The target is the response regulator Rcp1 from Cytophagales, and the sequence used here, which may be one domain of it, reads: MKNNFRNSKLLVIEDNSDHRFFIEKAMKTCLSEVSAIHMSTEQQAIAYMDSCLYQEWDLPTLILLDLYLPNRENGWRILEHIRQMPTPINQIPIVMLSYSNQRDDIAEAYQKGISSYLVKPTHEEEWVSYFQKLRSYWWETVTLPKMRFSF
The binder we begin with, an 87-residue minibinder and our first reference, reads: SPLSGLPLPPGITEEEFLAEAREQAREEVERFRAEGRDVESEEFLKELRDEATEWVLDRFPSDDPNYAFFSAPYIDLYFSLLREELQ

Backbone model:
Amino acid sequence: MKNNFRNSKLLVIEDNSDHRFFIEKAMKTCLSEVSAIHMSTEQQAIAYMDSCLYQEWDLPTLILLDLYLPNRENGWRILEHIRQMPTPINQIPIVMLSYSNQRDDIAEAYQKGISSYLVKPTHEEEWVSYFQKLRSYWWETVTLPKMRFSF
Amino acid sequence: SPLSGLPLPPGITEEEFLAEAREQAREEVERFRAEGRDVESEEFLKELRDEATEWVLDRFPSDDPNYAFFSAPYIDLYFSLLREELQ
């Protein structure tokens, strides 16, 4: 196991109980080393993130954020709130996981500073595949190679 | 390597991928120059990043987890190539 698993937490912000169940099941299958924290509302998510100001030792490694919670304005407010918080909280990677494949939603999310946008799978068995790739990238791979642009 | 640690689409080398990306960036910049845009404005830079986002989304579908997790690094790459061509 890489050291990236030590004390790792995944914050999941998702209001759909079926999707939360699929996420929990996928994590048990292929990401059992990582603790999950579930928030189902914008208010809960913001309160949790604000509490992180006093617990910088115990920040989430990654945030999974649904855009529609139940409206996309909820997701945008959460994203903007996190990105306006002090460093290092404003640098926590955010993966947006949403049913929306609309180009305007995806482009807006990247402009607001997400790390990745994934369209939710339509079949239960695909959730494990998604989380296997999430594990591979965020917990088994080192940091993103920003320095590769120095030609 | 500019792409160290990132997956490439099947059937293409890193050199081929970068060559294609640079050619497309050059063509896009020629279009911007013909439009007479203020290339130093914040509004233009936001539009340029939106162009880079669209370029990546055409090549790395958001419903394929093998590639979707790498969208941000590829957006940064293409954005950098566009800015280099604007020099």
Every structure and every binding effect discussed here comes out of a computation; none has been measured in a laboratory.

Could I trouble you to assess whether D76Q with F79Y turns this binder into a better or a worse one? A better binder, by the prediction, and this mutant becomes the reference. Both positions lie on the binder's helix 3. D76 only grazes the target's F149, whereas Q76 rests against M147 and F149. F79 has no lasting contact, and Y79 settles on F151. Elsewhere, the binder's K46 and R49 now hydrogen-bond to the target's Q111, while S71 loses its contact with Y110. Removing a negative charge beside the apolar M147 and F149 may be part of the reason, though the two replacements are not tested apart.

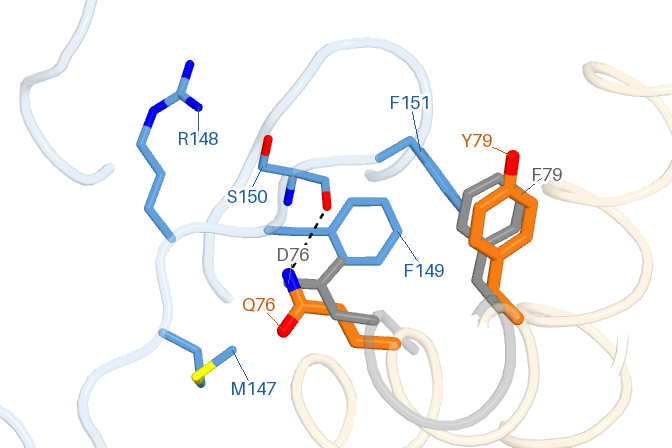
D76Q and F79Y near target residues M147, F149 and F151, with the old side chains in gray, the new ones in orange and the target's residues in blue. Throughout, dashed lines are the polar contacts of just the one model drawn; the description keeps to bonds found in a majority of the models.

How would you describe the impact of P73A with I75W on binding? Strongly negative, the model predicts, so the reference stays as it is. Both residues are on helix 3. In the reference, P73 touches the target's M147, and I75 sits against Y110, F149 and F151. The model cannot place this mutant reliably, so what A73 and W75 would touch is unknown. Tryptophan is much larger than isoleucine and may not fit the same space, but the proline changes too, and the blame cannot be divided.

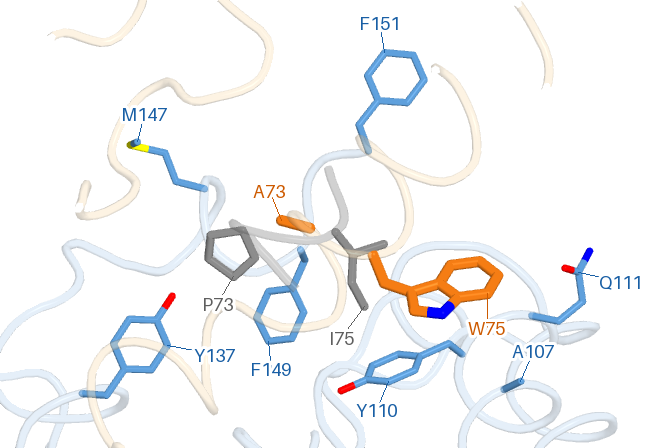
P73A and I75W near target residues Y110, M147, F149 and F151.

Suppose someone swapped in L6W and D58N. Would that be an upgrade for binding? No, a predicted downgrade, and the reference is kept. L6, in the loop near the binder's start, has no lasting contact with the target. D58, on helix 2, forms a salt bridge with the target's R103. Asparagine has no charge, so it cannot form that salt bridge, which probably matters here. The mutant's own pose is too uncertain to show what W6 or N58 does instead.

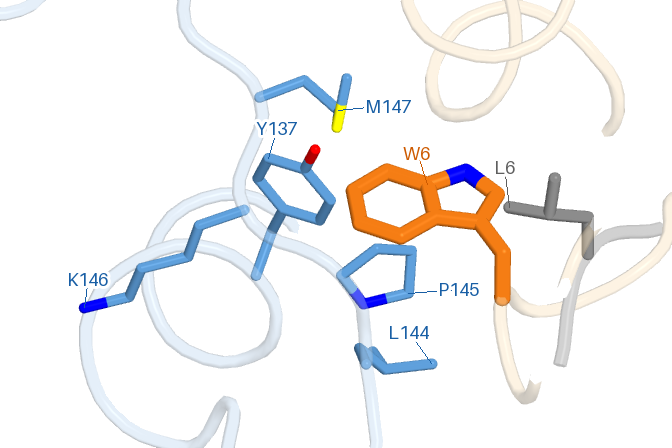
L6W, laid onto the earlier design's pose, near target residues Y137, L144, P145 and M147.

Could you judge whether L6M with F69V makes a better or a worse binder? Neither; it is predicted to stay comparable, and the reference does not change. M6 picks up a contact with the target's L144. On helix 3, F69 lies across L118, K133, L134 and Y137; V69 keeps all of these but L134. The binder's P73 also loses M147. Valine is smaller than phenylalanine but still apolar, which may be why so much of the contact survives.

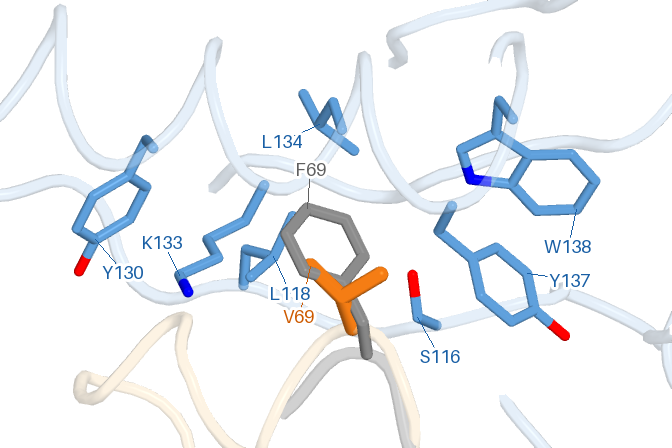
F69V near target residues L118, K133, L134 and Y137.

What would you say L57V with A68Q does to binding? Something strongly negative, most likely, and the reference stands. L57, on helix 2, covers the target's R103 and I106; A68, on helix 3, touches L118. No dependable pose comes back for the mutant, so its contacts cannot be compared. Valine is smaller than leucine and may cover I106 less well. That is only an inference, since A68 changes at the same time.

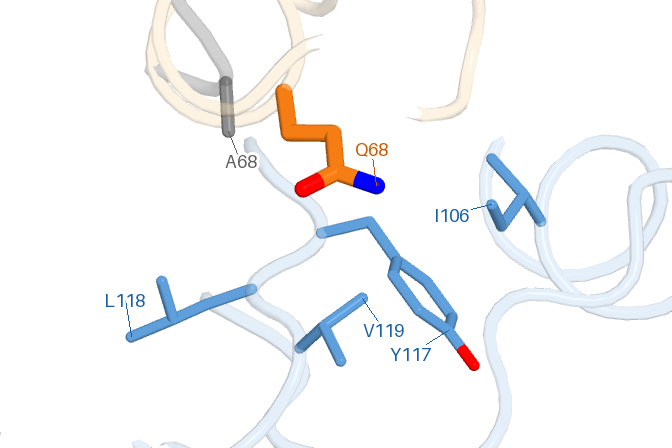
A68Q near target residues I106, Y117, L118 and V119.

If someone put in L57R and A68L, would that be an upgrade? No, a large downgrade by the prediction, and the reference remains. The same two positions are at stake: L57 over the target's R103 and I106, and A68 against L118. Arginine would bring a positive charge close to R103, which is also positive, and repulsion is a plausible cost. Leucine at 68 is bulkier than alanine and could contribute as well. Once more the model offers no trustworthy placement, so neither idea can be checked.

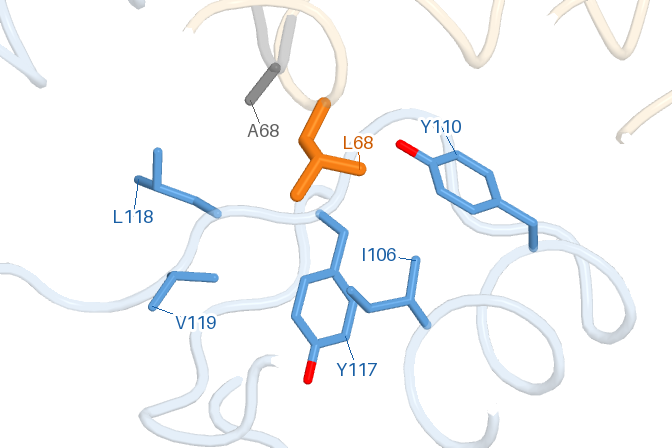
A68L near target residues I106, Y110, Y117, L118 and V119.

Does D50T with L57Y give us a better binder or a worse one? A much worse one, according to the prediction, so we keep the reference. D50, on helix 2, hydrogen-bonds to the target's Q111 and rests against it. L57 again covers R103 and I106. Tyrosine is apolar in part but larger than leucine, and it may not fit where leucine does. The mutant's pose is unreliable and D50 changes too, so the loss cannot be pinned on position 57 alone.

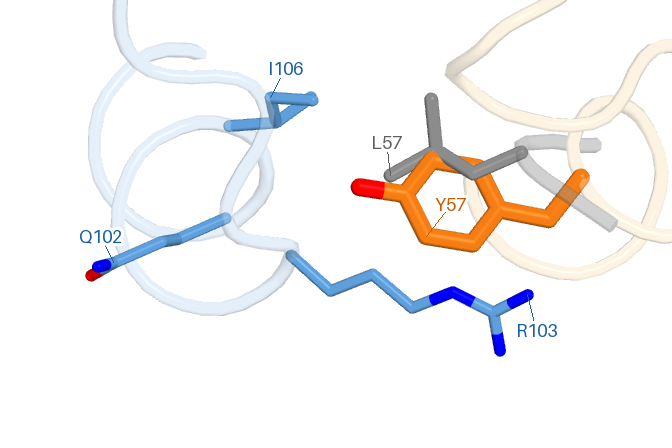
L57Y near target residues Q102, R103 and I106.

How would L6H with D58Q affect binding? Badly, most likely: the predicted loss is large, and the reference holds. L6 has no lasting contact to give up. D58 has its salt bridge with the target's R103, and glutamine, like asparagine, carries no charge to sustain it. That is the likelier source of the trouble, although H6 is not tested by itself and the mutant's pose cannot be trusted.

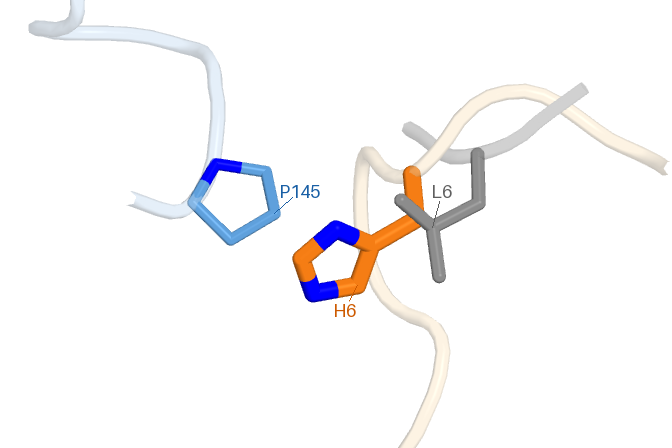
L6H, laid onto the earlier design's pose, near target residue P145.

Suppose D50N and S71T went in together. An upgrade? Yes, a predicted upgrade, and this mutant is the new reference. On helix 2, N50 keeps both the hydrogen bond to the target's Q111 and the contact with it. On helix 3, S71 only brushes Y110, while T71 rests firmly on it, perhaps because threonine is slightly larger and less polar. Around them, L57 gains A107, and the backbone of A68 now hydrogen-bonds to Y110 and S116. In exchange, K46 and R49 lose their hydrogen bonds to Q111, and S62 loses a backbone bond with V119. Which replacement helps more is not separated.

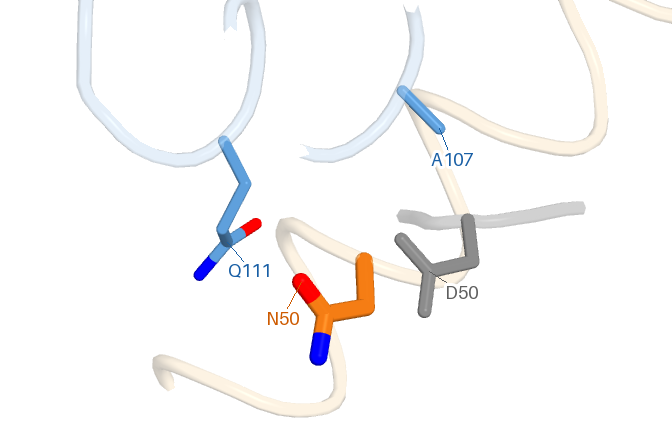
D50N near target residues A107 and Q111.

Would you expect S62Q with P65I to yield a better or a worse binder? A better one, the model predicts, and it takes over as the reference. S62, in the loop before helix 3, lightly touches the target's I106 and Y117; Q62 lies against I106, and its longer side chain may explain the firmer contact. At the start of helix 3, I65 keeps the proline's contacts with Y130 and K133. Elsewhere, L6 reaches P145 and N66 hydrogen-bonds to K133. The pair shares the credit.

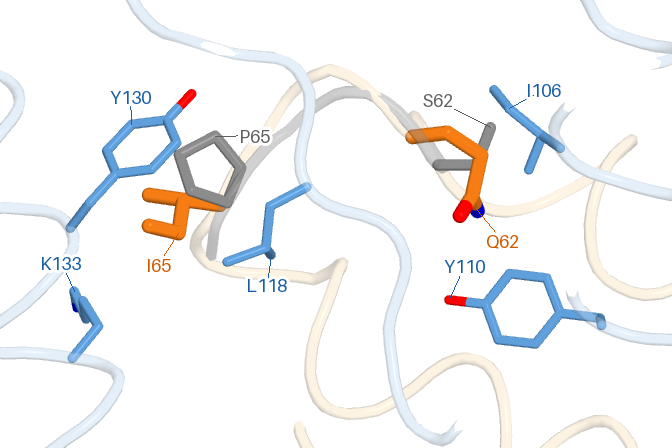
S62Q and P65I near target residues I106, L118, Y130 and K133.

And the impact of T53V with A68Q? Negligible, most likely, and the reference stays. On helix 2, T53 touches the target's A107; V53 touches A107, Y110 and Q111. On helix 3, Q68 rests on L118, and its backbone hydrogen-bonds to Y110. L57 gains Y110 as well. Against this, N50 loses its hydrogen bond to Q111 and A72 loses Y110. The losses may offset the gains, so more contacts at the replaced positions need not mean a better prediction.

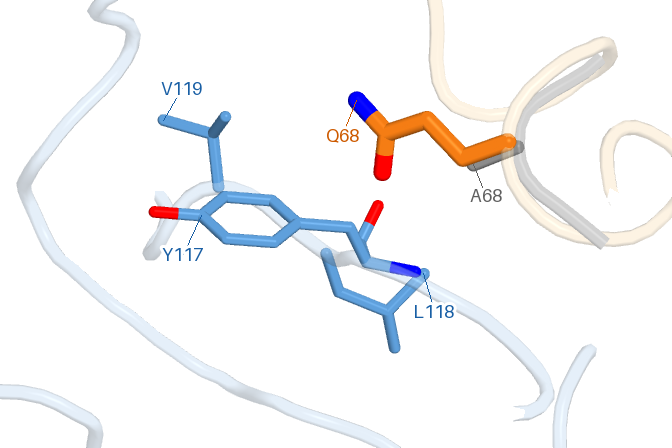
A68Q near target residues Y117, L118 and V119.

Imagine R49M and E54D swapped in. Is that an upgrade? No, a predicted downgrade, and the reference is unchanged. Both positions are on helix 2. R49 bonds through its backbone to the target's Q111 and rests on F151; M49 has no lasting contact. D54 keeps both of E54's links to R103, the backbone hydrogen bond and the salt bridge. L6 also loses P145, and A72 loses Y110 and S115. The lost contacts at position 49 fit the result, but they do not prove that E54D is harmless.

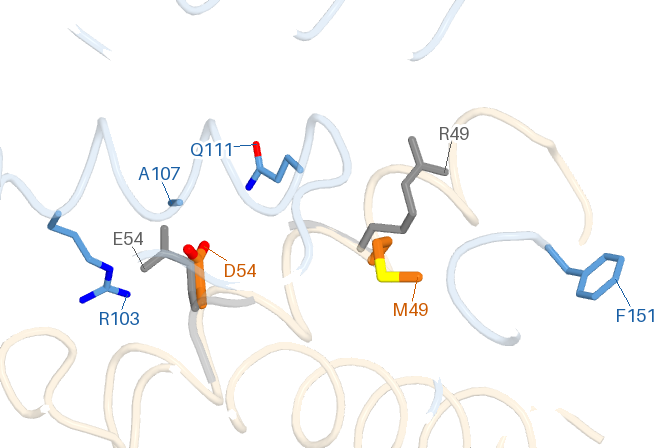
R49M and E54D near target residues R103, Q111 and F151.

May I ask whether R49H with T53V makes the binder better or worse? Better, by the prediction, and this mutant becomes the reference. H49 gives up R49's backbone bond to the target's Q111 and its contact with F151, but rests against Q111. V53 again spreads over A107, Y110 and Q111, where its apolar side chain may suit A107. L57 gains Y110 and I65 gains L118, while N50 loses its hydrogen bond to Q111 and Y79 loses F151. T53V brought no net gain alongside A68Q, so the benefit here belongs to the pair.

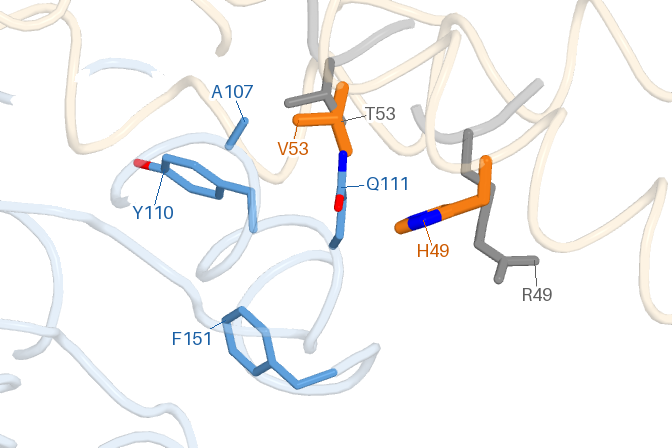
R49H and T53V near target residues A107, Y110, Q111 and F151.

How do you think L6I with A68Q affects binding? Negatively, most likely, and the reference is retained. I6 gains a contact with the target's M147. Q68 adds L118 while its backbone still hydrogen-bonds to Y110 and S116. On paper nothing is lost, so the contacts do not explain this result.

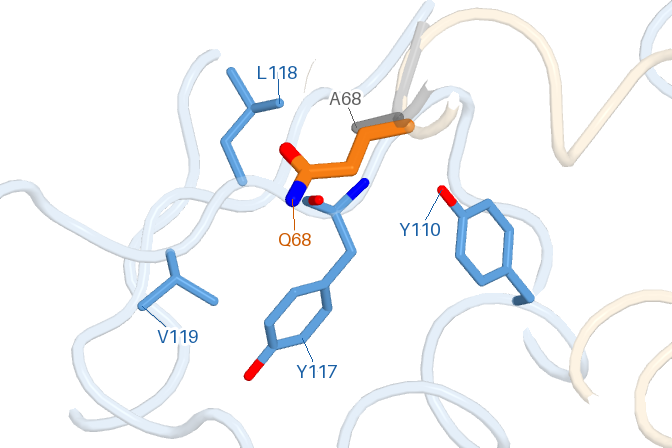
A68Q near target residues Y110, Y117, L118 and V119.

Take A68Q and A72G together. Would they be an upgrade? No, more of a wash by the prediction, and the reference stays. Q68 rests on the target's L118 and V119, and its side chain hydrogen-bonds to V119's backbone, but the backbone bond to S116 goes. On the same helix, A72 rests on S115, and G72, with no side chain beyond hydrogen, touches it only faintly. L57 loses R103, I65 loses L118, and F69's backbone bond moves from Y137 to S116. Gains and losses may roughly cancel.

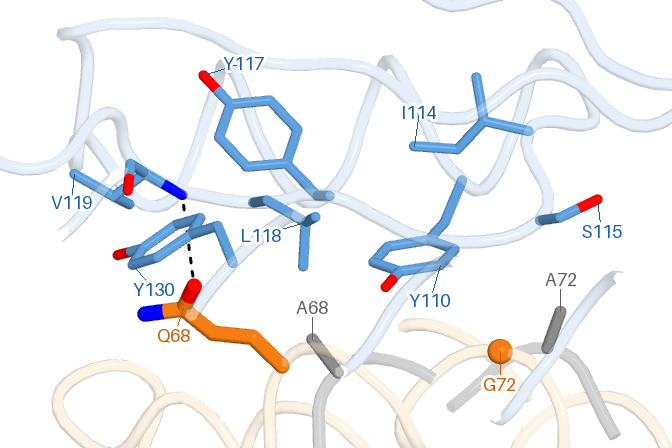
A68Q and A72G near target residues Y110, S115, L118 and V119.

Is the binder better or worse for V53Q with F69Q? Far worse, the model predicts, so the reference is kept. Q53's side chain hydrogen-bonds to the backbones of the target's A107 and Q111, and it still touches Y110. Q69 bonds to the backbone of K133 and keeps L134 and Y137, but loses the contact with L118. H49 and N50 both lose Q111, although P7 gains Y137 and T141 and Q62 bonds to Y110. Putting polar side chains where apolar ones lay is a likely cost, even with new hydrogen bonds in return; how the two positions share it is unknown.

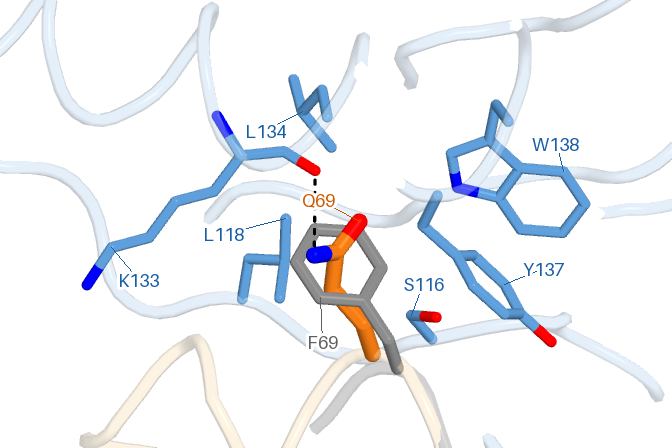
F69Q near target residues S116, L118, K133, L134 and Y137.

What is the likely impact of G5W with E54L? Negative, by the prediction, and the reference does not move. W5, in the opening loop, finds no lasting contact, just like G5. L54 loses both the backbone hydrogen bond and the salt bridge to the target's R103, touching R103, A107 and Q111 only in passing. L57 loses R103 too, I65 loses L118, and A68's backbone loses S116. Leucine has no charge to offer an arginine, which probably contributes.

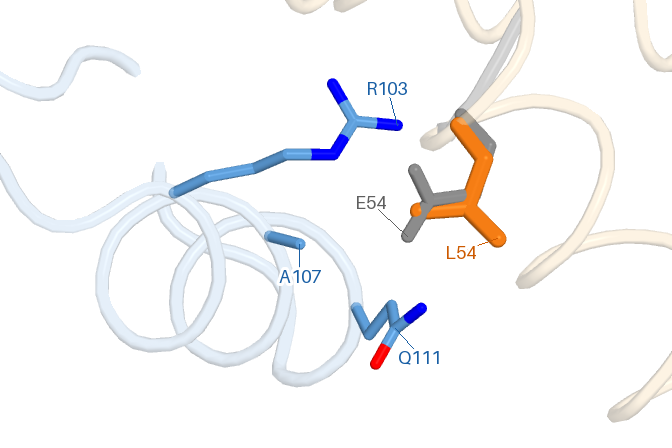
E54L near target residues R103, A107 and Q111.

Suppose E54Q and I65L were swapped in. Better for binding? No, about even as predicted, and the reference stays. Q54 gives up the salt bridge but still hydrogen-bonds to the target's R103, through both backbone and side chain. L65 keeps Y130 and K133 and loses L118. K46, H49 and N50 gain hydrogen bonds to Q111, while N50 and V53 lose their contacts against it. Glutamine is polar though uncharged, which may be enough to hold R103 here.

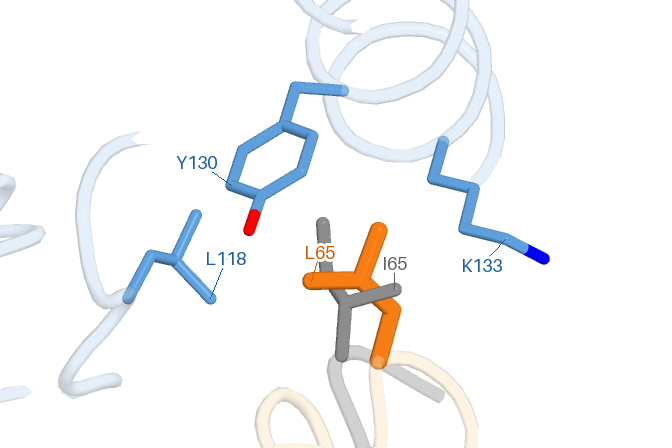
I65L near target residues L118, Y130 and K133.

So which design stands at the end? The mutant that brought in R49H and T53V, which also carries D76Q, F79Y, D50N, S71T, S62Q and P65I. It is predicted to be far better than the starting binder, with a confidently modelled interface, and its sequence reads: SPLSGLPLPPGITEEEFLAEAREQAREEVERFRAEGRDVESEEFLKELHNEAVEWVLDRFPQDDINYAFFTAPYIQLYYSLLREELQ

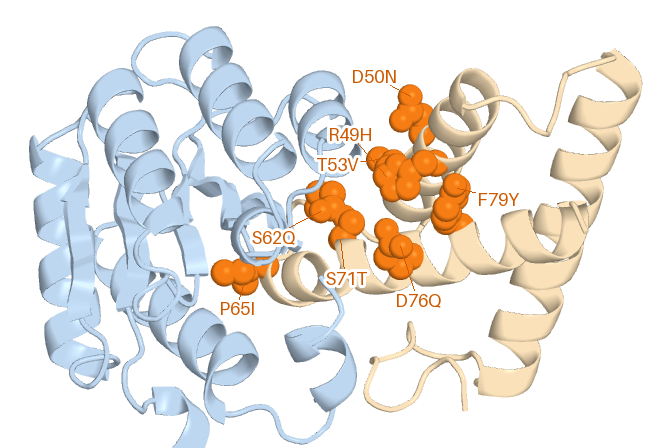
The whole final complex, with the target in pale blue, the binder in pale orange and the side chains that differ from the start as orange spheres.

What, then, does this target want from a binder? The predictions favor a helix 2 with leucine at 57, over the target's R103, I106, A107 and Y110. Valine, arginine and tyrosine there all come with large predicted losses, though always beside a second replacement. They favor a negative charge at 58 for R103, since both uncharged substitutes appear in losing pairs. Position 54 also faces R103, but is less strict: glutamine holds even in its pair, while leucine sits in a worse one. At 53, valine suits A107 and Y110 in the best design, and glutamine is doubtful.

On helix 3, position 69 wants an apolar side chain against L118, K133 and Y137; phenylalanine or valine serves, while glutamine appears in a far worse pair. Position 65 accepts isoleucine or leucine beside Y130 and K133. Position 68 is best left as alanine: glutamine never helps, and leucine appears in a far worse pair. Isoleucine at 75 is the safer choice against Y110, with tryptophan a suspect. Threonine at 71 and glutamine at 62 belong to favorable pairs, so their own shares remain open.

Avoid, then, stripping the charge from 58, resizing 57, or placing polar groups on the apolar patch at 69. And do not simply count contacts: several mutants gain some and are still predicted to bind no better.